The binder covers a surface of a bacterial cytosol aminopeptidase domain-containing protein where exposed strands run between helices. It is a 74-residue minibinder that pairs its own strands with the target's. Structures and outcomes here are all computed, so every effect on binding is a prediction.

Target: MGKLKPDVHVTGIVPTAENLPDANAQRPGDIFYAKNGKSIMVDNTDAEGRLILTDGLHLAGQEKATHILDIATLTGACVRALGLSVAGIMGNAPKLVQAVIRSGQNQGELFWELPLPEEYKDLLKTPYADLNNIGGPVAGALTAGLFLQEFVPERTPWVHLDIAGPFIREKEWKYYEAGAIGFGLKTLVDLAERFNEYQLMETLIARSLS

Starting binder: HSSEDDRELAEFFDEFGGGQFIMAFDEDPPPSVEFILLSSNSDRIRVGEADPDEIDSREDFEEVFLETLEEVLQ

Predicted complex (target, then binder):
Amino acid sequence: MGKLKPDVHVTGIVPTAENLPDANAQRPGDIFYAKNGKSIMVDNTDAEGRLILTDGLHLAGQEKATHILDIATLTGACVRALGLSVAGIMGNAPKLVQAVIRSGQNQGELFWELPLPEEYKDLLKTPYADLNNIGGPVAGALTAGLFLQEFVPERTPWVHLDIAGPFIREKEWKYYEAGAIGFGLKTLVDLAERFNEYQLMETLIARSLS
Amino acid sequence: HSSEDDRELAEFFDEFGGGQFIMAFDEDPPPSVEFILLSSNSDRIRVGEADPDEIDSREDFEEVFLETLEEVLQ
């Protein structure tokens, strides 16, 4: 058991529920202004979770993060796509996506990669703001990821983890308690602790395959 | 990992919006862990940092991670 300390600087950002946009009279059609300068039409107030993430992603950029990961119980679409035992992962950085998947496998937490199709950004368009907070009735896990991507600092590696399915599983089966609800926790801790090992392993794998 | 530690994190996620959380990694500064509790207007309500000396003396980083997070949530 070697010494257990992080090998990277980690800043965890926790948005509070007490300050959700709902408290500011959020109604369908209201416009929310994010700190990165984008305006957002709030077409569905039940999807406010992605709104509180926007300024946290911006803060991560202000903290000069070299890599950003967000984790959220975000979409029912992800539950329908992957069920209750597998979380969705999306991002702009293939090496970071694979590091999370491998870390999760070692920790018994399964993530399956979903795409972020550029053409689906059109589903977030609205004439009233820079973005709609929802993208309509299809591809909801993907449009939620695309929405969050607009708040990620340019050229910063980022992944989005949608854990809605595993979160529901734990509540339905009382696997506790929440103790099991740390879905993603062991992966996050492992990534913080062994961050450089995953990057080194990726490099070695690429050489052996070539 | 104890079931008590997992339970505390899940209670946090339930209390603060169902598990919405951002991890920002930075390879340039010395390794450390800190947490920021963020209001909707981006004010930092609370900041907690792991003590570097405690990190070096402890055998379980997950425990230090959770203790640091709990300090922010109190």
């Amino acid at each position: 058991m070697g010494k257990l300390k992080p090998d990277v600087h980690v800043t965890g950002i926790v948005p509070t529920a007490e300050n959700l946009p709902d408290a500011n009279a959020q109604r369908p059609g209201d416009i929310f202004y994010a700190k990165n300068g984008k305006s957002i039409m709030v077409d569905n107030t039940d999807a406010e979770g992605r709104l509180i993430l926007t300024d946290g992603l911006h803060l991560a950029g202000q903290e000069k993060a070299t890599h950003i990961l967000d984790i959220a119980t975000l979409t029912g679409a992800c539950v329908r796509a992957l069920g209750l035992s597998v979380a969705g992962i999306m991002g702009n950085a293939p090496k970071l996506v694979q590091a999370v998947i491998r870390s999760g496998q070692n920790q018994g937490e399964l993530f399956w990669e979903l795409p972020l199709p550029e053409e689906y950004k059109d589903l977030l368009k609205t004439p009233y703001a820079d973005l709609n907070n929802i993208g309509g009735p299809v591809a909801g896990a993907l449009t939620a990821g695309l929405f969050l991507q607009e708040f990620v600092p340019e050229r910063t590696p980022w992944v989005h983890l949608d854990i809605a399915g595993p979160f529901i599983r734990e509540k339905e089966w009382k696997y506790y308690e929440a103790g099991a609800i740390g879905f993603g926790l062991k992966t996050l801790v492992d990534l913080a602790e062994r961050f450089n090992e995953y990057q080194l392993m990726e490099t070695l794998i690429a050489r052996s395959l070539s | 990992h104890s079931s008590e530690d997992d339970r505390e994190l899940a209670e946090f996620f339930d209390e603060f919006g169902g598990g919405q959380f951002i991890m920002a990694f930075d390879e340039d500064p010395p390794p450390s862990v800190e947490f920021i509790l963020l209001s909707s207007n981006s004010d930092r309500i609370r900041v907690g940092e792991a003590d570097p000396d405690e990190i070096d003396s402890r055998e379980d980083f997950e425990e230090v991670f959770l203790e640091t997070l709990e300090e922010v949530l109190q």

Each round makes substitutions in the template, the best binder so far.

## Round 1

Q: Does P29T strengthen or weaken the complex?

A: Neither, by prediction. Threonine rests against target H9 just as proline does, so this loop contact seems not to need the ring.

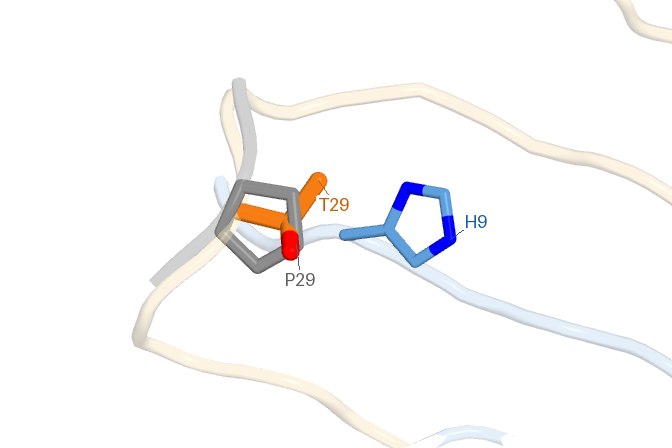
P29T beside target H9, with the old side chain gray, the new one orange and target residues blue. Only one of the repeated predictions is pictured each time, with dashes for its possible hydrogen bonds; the text goes by what most predictions agree on, which may be fewer bonds.

## Round 2

Q: What consequence does F21Q/S32Y/I45S have for binding?

A: Predicted binding becomes far weaker, and no reliable pose emerges. In the template, binder F21 nestles against target V14, I71 and L188, S32 hydrogen-bonds to target H9, and I45 grazes target T16. A polar glutamine plausibly suits the hydrophobic site poorly, but no substitution is isolated.

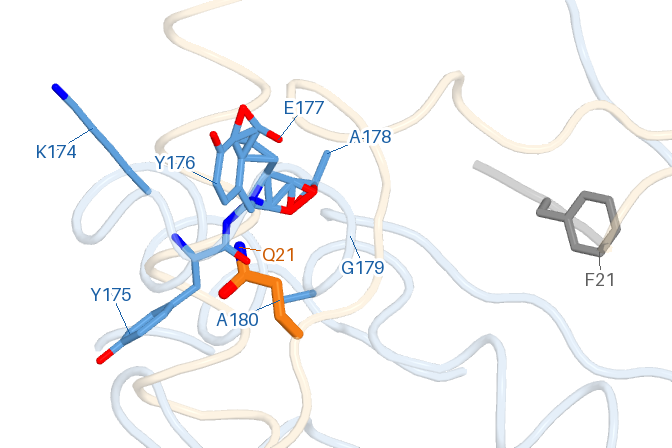
F21Q laid onto the earlier pose, with target K174 through A180.

## Round 3

Q: Does E27L cost us anything in binding?

A: No; modelled binding holds. Leucine keeps this loop position's contact with target F195 and adds target H67 and a backbone hydrogen bond to T66, without evident benefit.

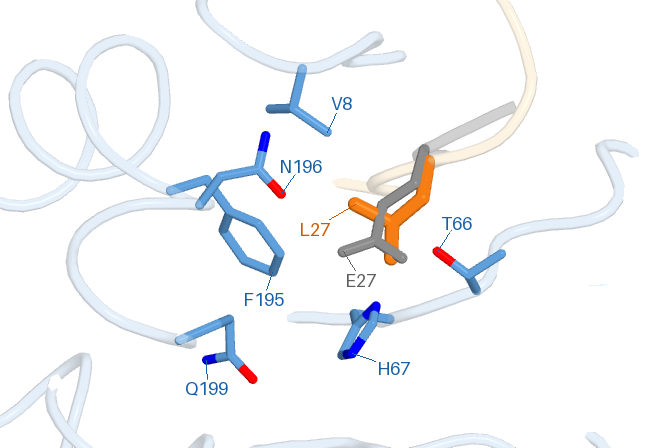
E27L with target T66, H67 and F195.

## Round 4

Q: What happens when the binder carries D26T/E34D/L37R?

A: Binding probably deteriorates in the model. Backbone pairing survives at strand positions 26 and 34, but T26 stops packing against target H9 and D34 loses the hydrogen bond to it. R37 only brushes target V14 and T16, where leucine sits snugly. Any of these losses could contribute.

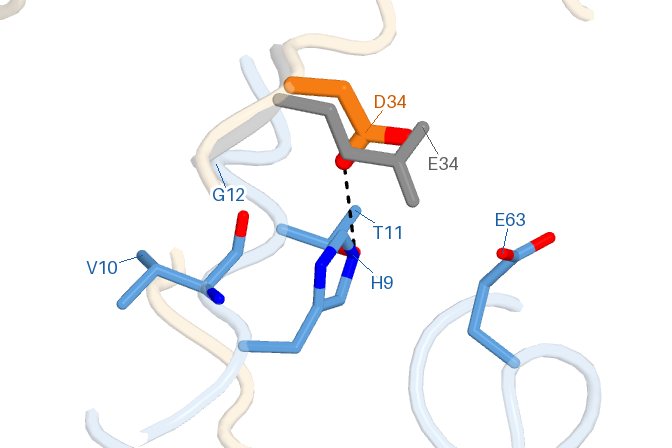
E34D with target H9, T11 and E63.

## Round 5

Q: Does S32G strengthen or weaken the complex?

A: It is predicted to weaken it. The side-chain hydrogen bond to target H9 disappears, although the backbone now pairs with target V8 as well as V10. Glycine's flexibility may destabilize the binder's second strand.

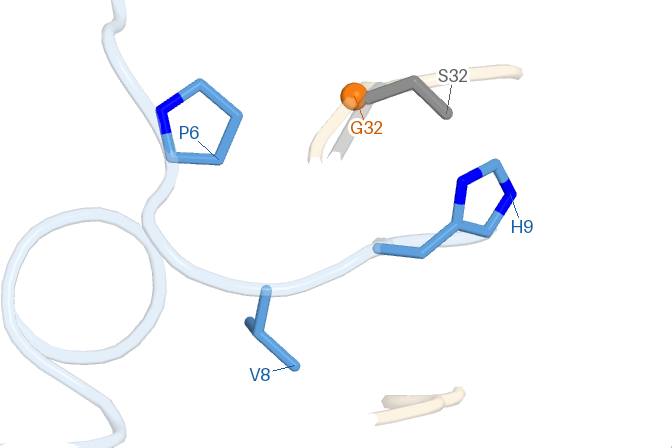
S32G with target P6, V8 and H9.

## Round 6

Q: What follows from Q20E/D56E/F61I?

A: Computed binding becomes weaker. Loop residue E20 loses target G49, and helical E56 lacks aspartate's salt bridges to target K3 and K5. In the next helix, I61 keeps target V189 but loses phenylalanine's reach to P6, A192 and E193. These effects cannot be separated.

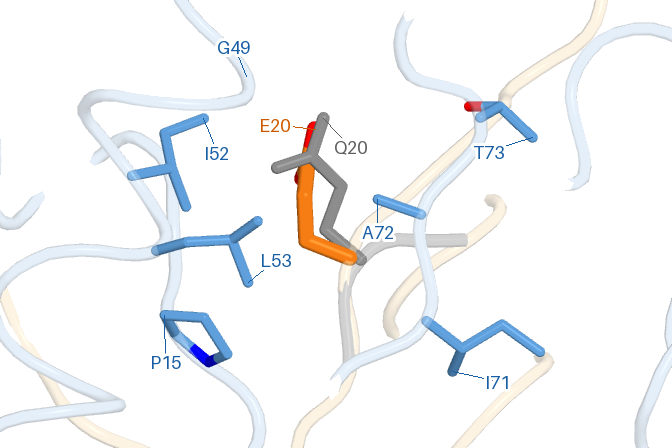
Q20E with target G49, I52, L53 and A72.

## Round 7

Q: Does E34K cost us anything?

A: No, it gains predicted binding and becomes the template. Glutamate on the second strand hydrogen-bonds to target H9 and T11 but lies near the like-charged target E63. Lysine packs against H9 and T11, preserves the backbone pairing and forms a salt bridge with E63. Turning repulsion into attraction likely explains the gain.

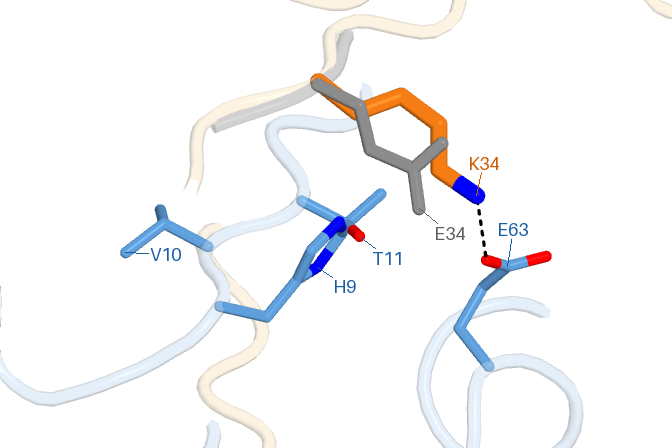
E34K with target H9, T11 and E63.

## Round 8

Q: How does binding respond to S3E/D26N/E27P?

A: It probably improves in the model, and all three enter the template. Helix position 3 has no lasting target contact either way. N26 adds a hydrogen bond to the backbone of target K64. Binder E27 touches target M201 and hydrogen-bonds to the backbone of E202, near that residue's negative charge; proline instead fits against target V8, T66, F195 and M201. Better packing and less repulsion may help, but the credit is shared.

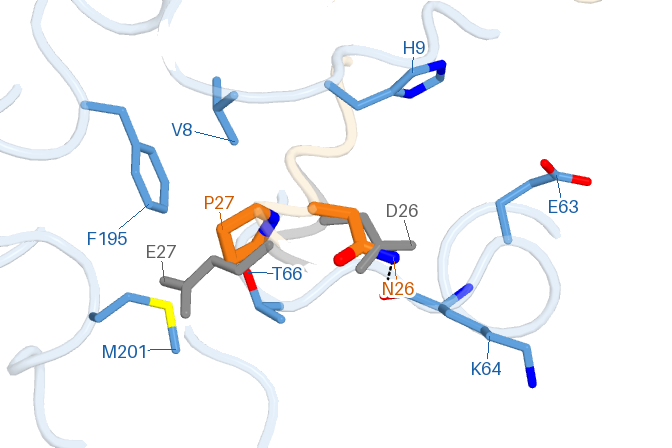
E27P and D26N with target V8, K64, T66, F195 and M201.

## Round 9

Q: Does Q20S/F35V/I45L strengthen or weaken the complex?

A: It is expected to do neither. S20 keeps target A72 and adds L53. On the strands, V35 loosens contact with target G12 and V14, and L45 with target T16. The combination is tolerated, though its effects might offset one another.

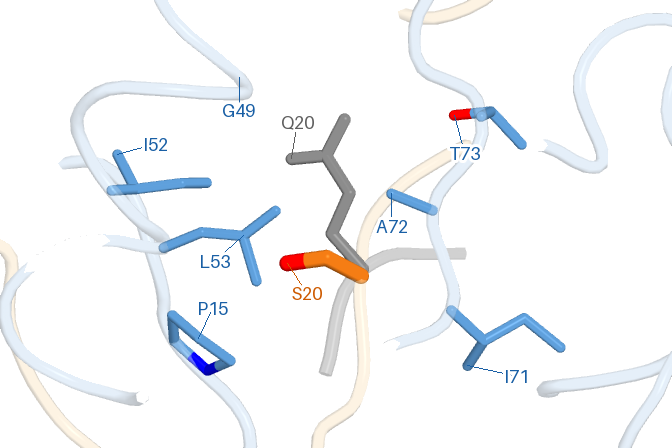
Q20S with target L53 and A72.

## Round 10

Q: What consequence does F35D have?

A: Predicted binding becomes far weaker, and the pose shifts. Phenylalanine covers target G12 and V14, whereas aspartate holds no lasting contact. Since valine is tolerated in round 9, the trouble is probably a charge in a nonpolar strand position, more than the missing ring.

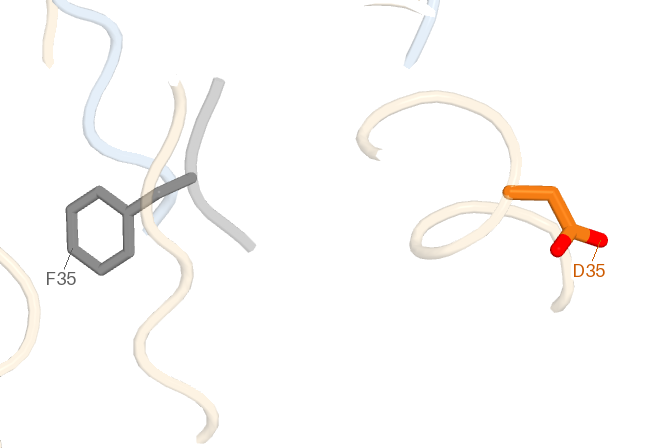
F35D, with the old binder laid onto the new pose and no target residue close enough to draw.

## Round 11

Q: Does D6Y cost us anything?

A: Yes, modelled binding is lost to a clear degree. Aspartate in the first helix forms a salt bridge with target R80; tyrosine lies against target I181 and K186 instead. Binder F12 also loses target F167, I168 and K171, suggesting that the salt bridge helps position this helix.

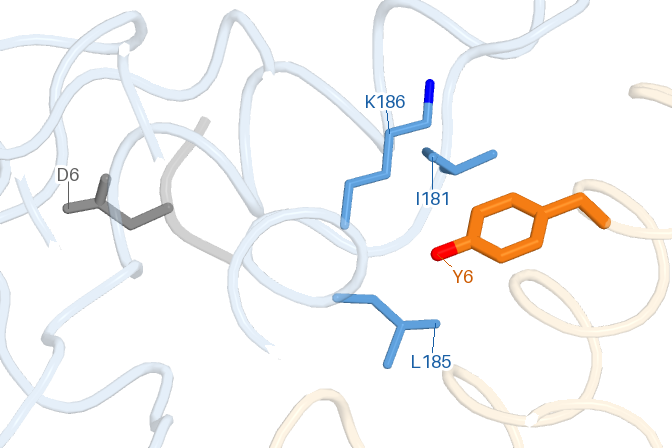
D6Y with target I181, L185 and K186, the old binder laid onto the new pose.

## Round 12

Q: What happens with F25W/R58Y/D60I?

A: Computed binding deteriorates sharply, and the binder moves. On the first strand, W25 keeps much of phenylalanine's pocket but trades target V10 and A192 for I68 and a hydrogen bond to the L191 backbone. In the loop, Y58 packs against target M1, K3, L4 and V189, where arginine only skims K5, and I60 loses a faint contact with target K3. Tryptophan may be too bulky, but it is not tested alone.

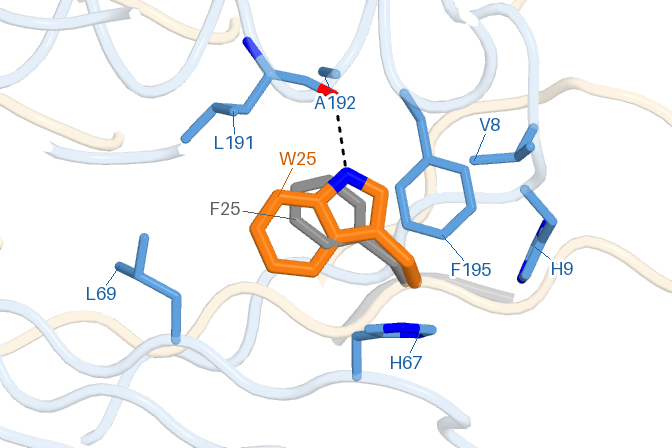
F25W with target V8, H67, L69, L191 and F195.

## Round 13

Q: Does D14E/A24Q/P31A strengthen or weaken the complex?

A: It weakens it greatly, by prediction. Helix position 14 stays clear of the target. Q24 extends alanine's contact with target A60 to T11 and A65, while A31 keeps target D7 but loses proline's contacts with P6 and V8. Crowding at the strand or a looser loop could be responsible.

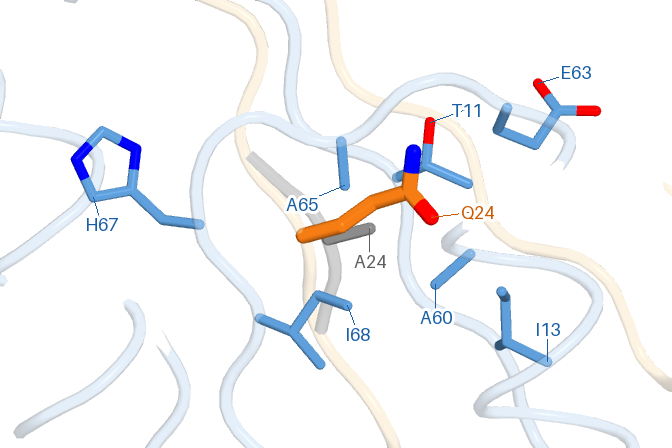
A24Q with target T11, A60 and A65.

## Round 14

Q: What does F25L/L38F/R44K do to binding?

A: Predicted binding becomes weaker. The smaller L25 no longer reaches target L191 and A192. Strand residue F38 adds target P15, D55 and G56, and loop residue K44 preserves the salt bridge with target E63. An underfilled pocket at 25 is one possible cause, and crowding at 38 another.

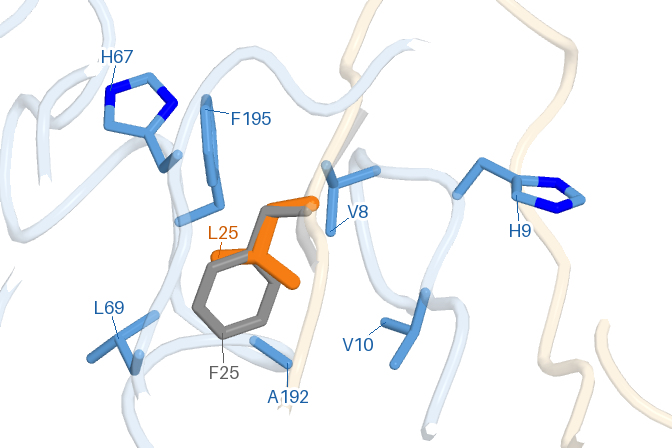
F25L with target V8, V10, L69, A192 and F195.

## Round 15

Q: Does P27V cost us anything?

A: Yes, some computed binding is lost. Valine keeps target T66, F195 and M201 and gains a backbone hydrogen bond to T66, but loses V8. Together with leucine's neutral result in round 3, this suggests that proline's shape and rigidity matter beyond hydrophobicity.

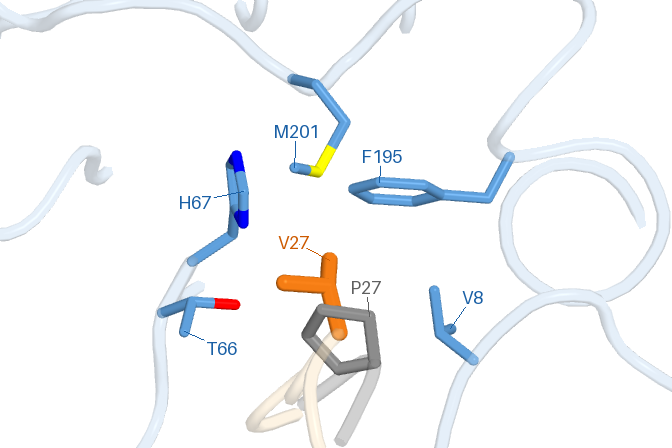
P27V with target V8, T66, F195 and M201.

## Round 16

Q: What happens when the binder carries D14R?

A: Binding probably stays level in the model, so the template stands. Arginine forms salt bridges with target D46 and E48, where aspartate has no lasting contact. The contacts do not explain why nothing is gained.

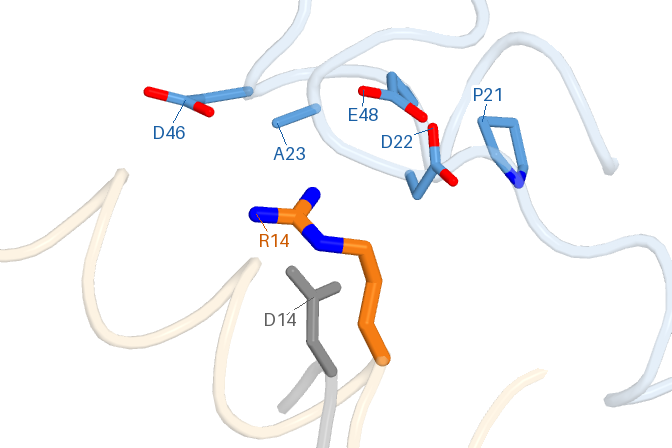
D14R with target D46 and E48.

## What the target wants

The best design comes from round 8. It carries S3E/D26N/E27P/E34K and has a confidently modelled interface, with predicted binding far better than at the start.

Final binder: HSEEDDRELAEFFDEFGGGQFIMAFNPDPPPSVKFILLSSNSDRIRVGEADPDEIDSREDFEEVFLETLEEVLQ

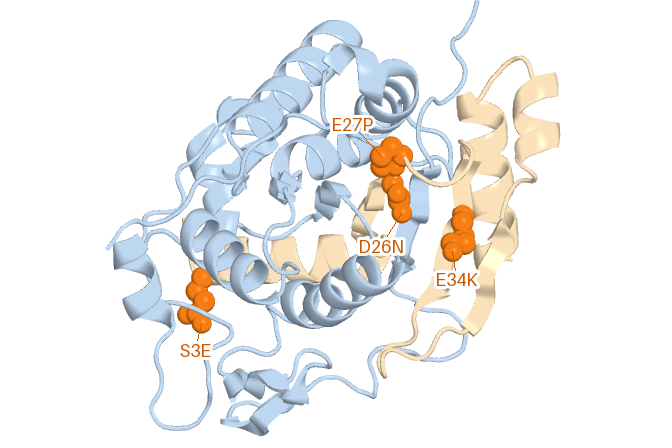
The final complex, with the target pale blue, the binder pale orange and side chains that differ from the start as orange spheres.

The predictions favor two binder strands, around positions 21–26 and 32–38, that pair with the target's backbone and present nonpolar side chains. Position 35 appears to need a hydrophobic residue. Binder F21, F25 and L37, a small A24, and P31 and F61 nearby are worth retaining, though that evidence comes from combined substitutions.

Around this core, the predictions favor lysine at 34 facing target E63, aspartate at 6 facing target R80, and proline at 27 against target V8 and F195, accompanied by N26. They argue against aspartate at 35, glycine at 32, tyrosine at 6 and probably a different size at 25. Positions 14 and 29 tolerate change, and added contacts alone do not ensure better predicted binding.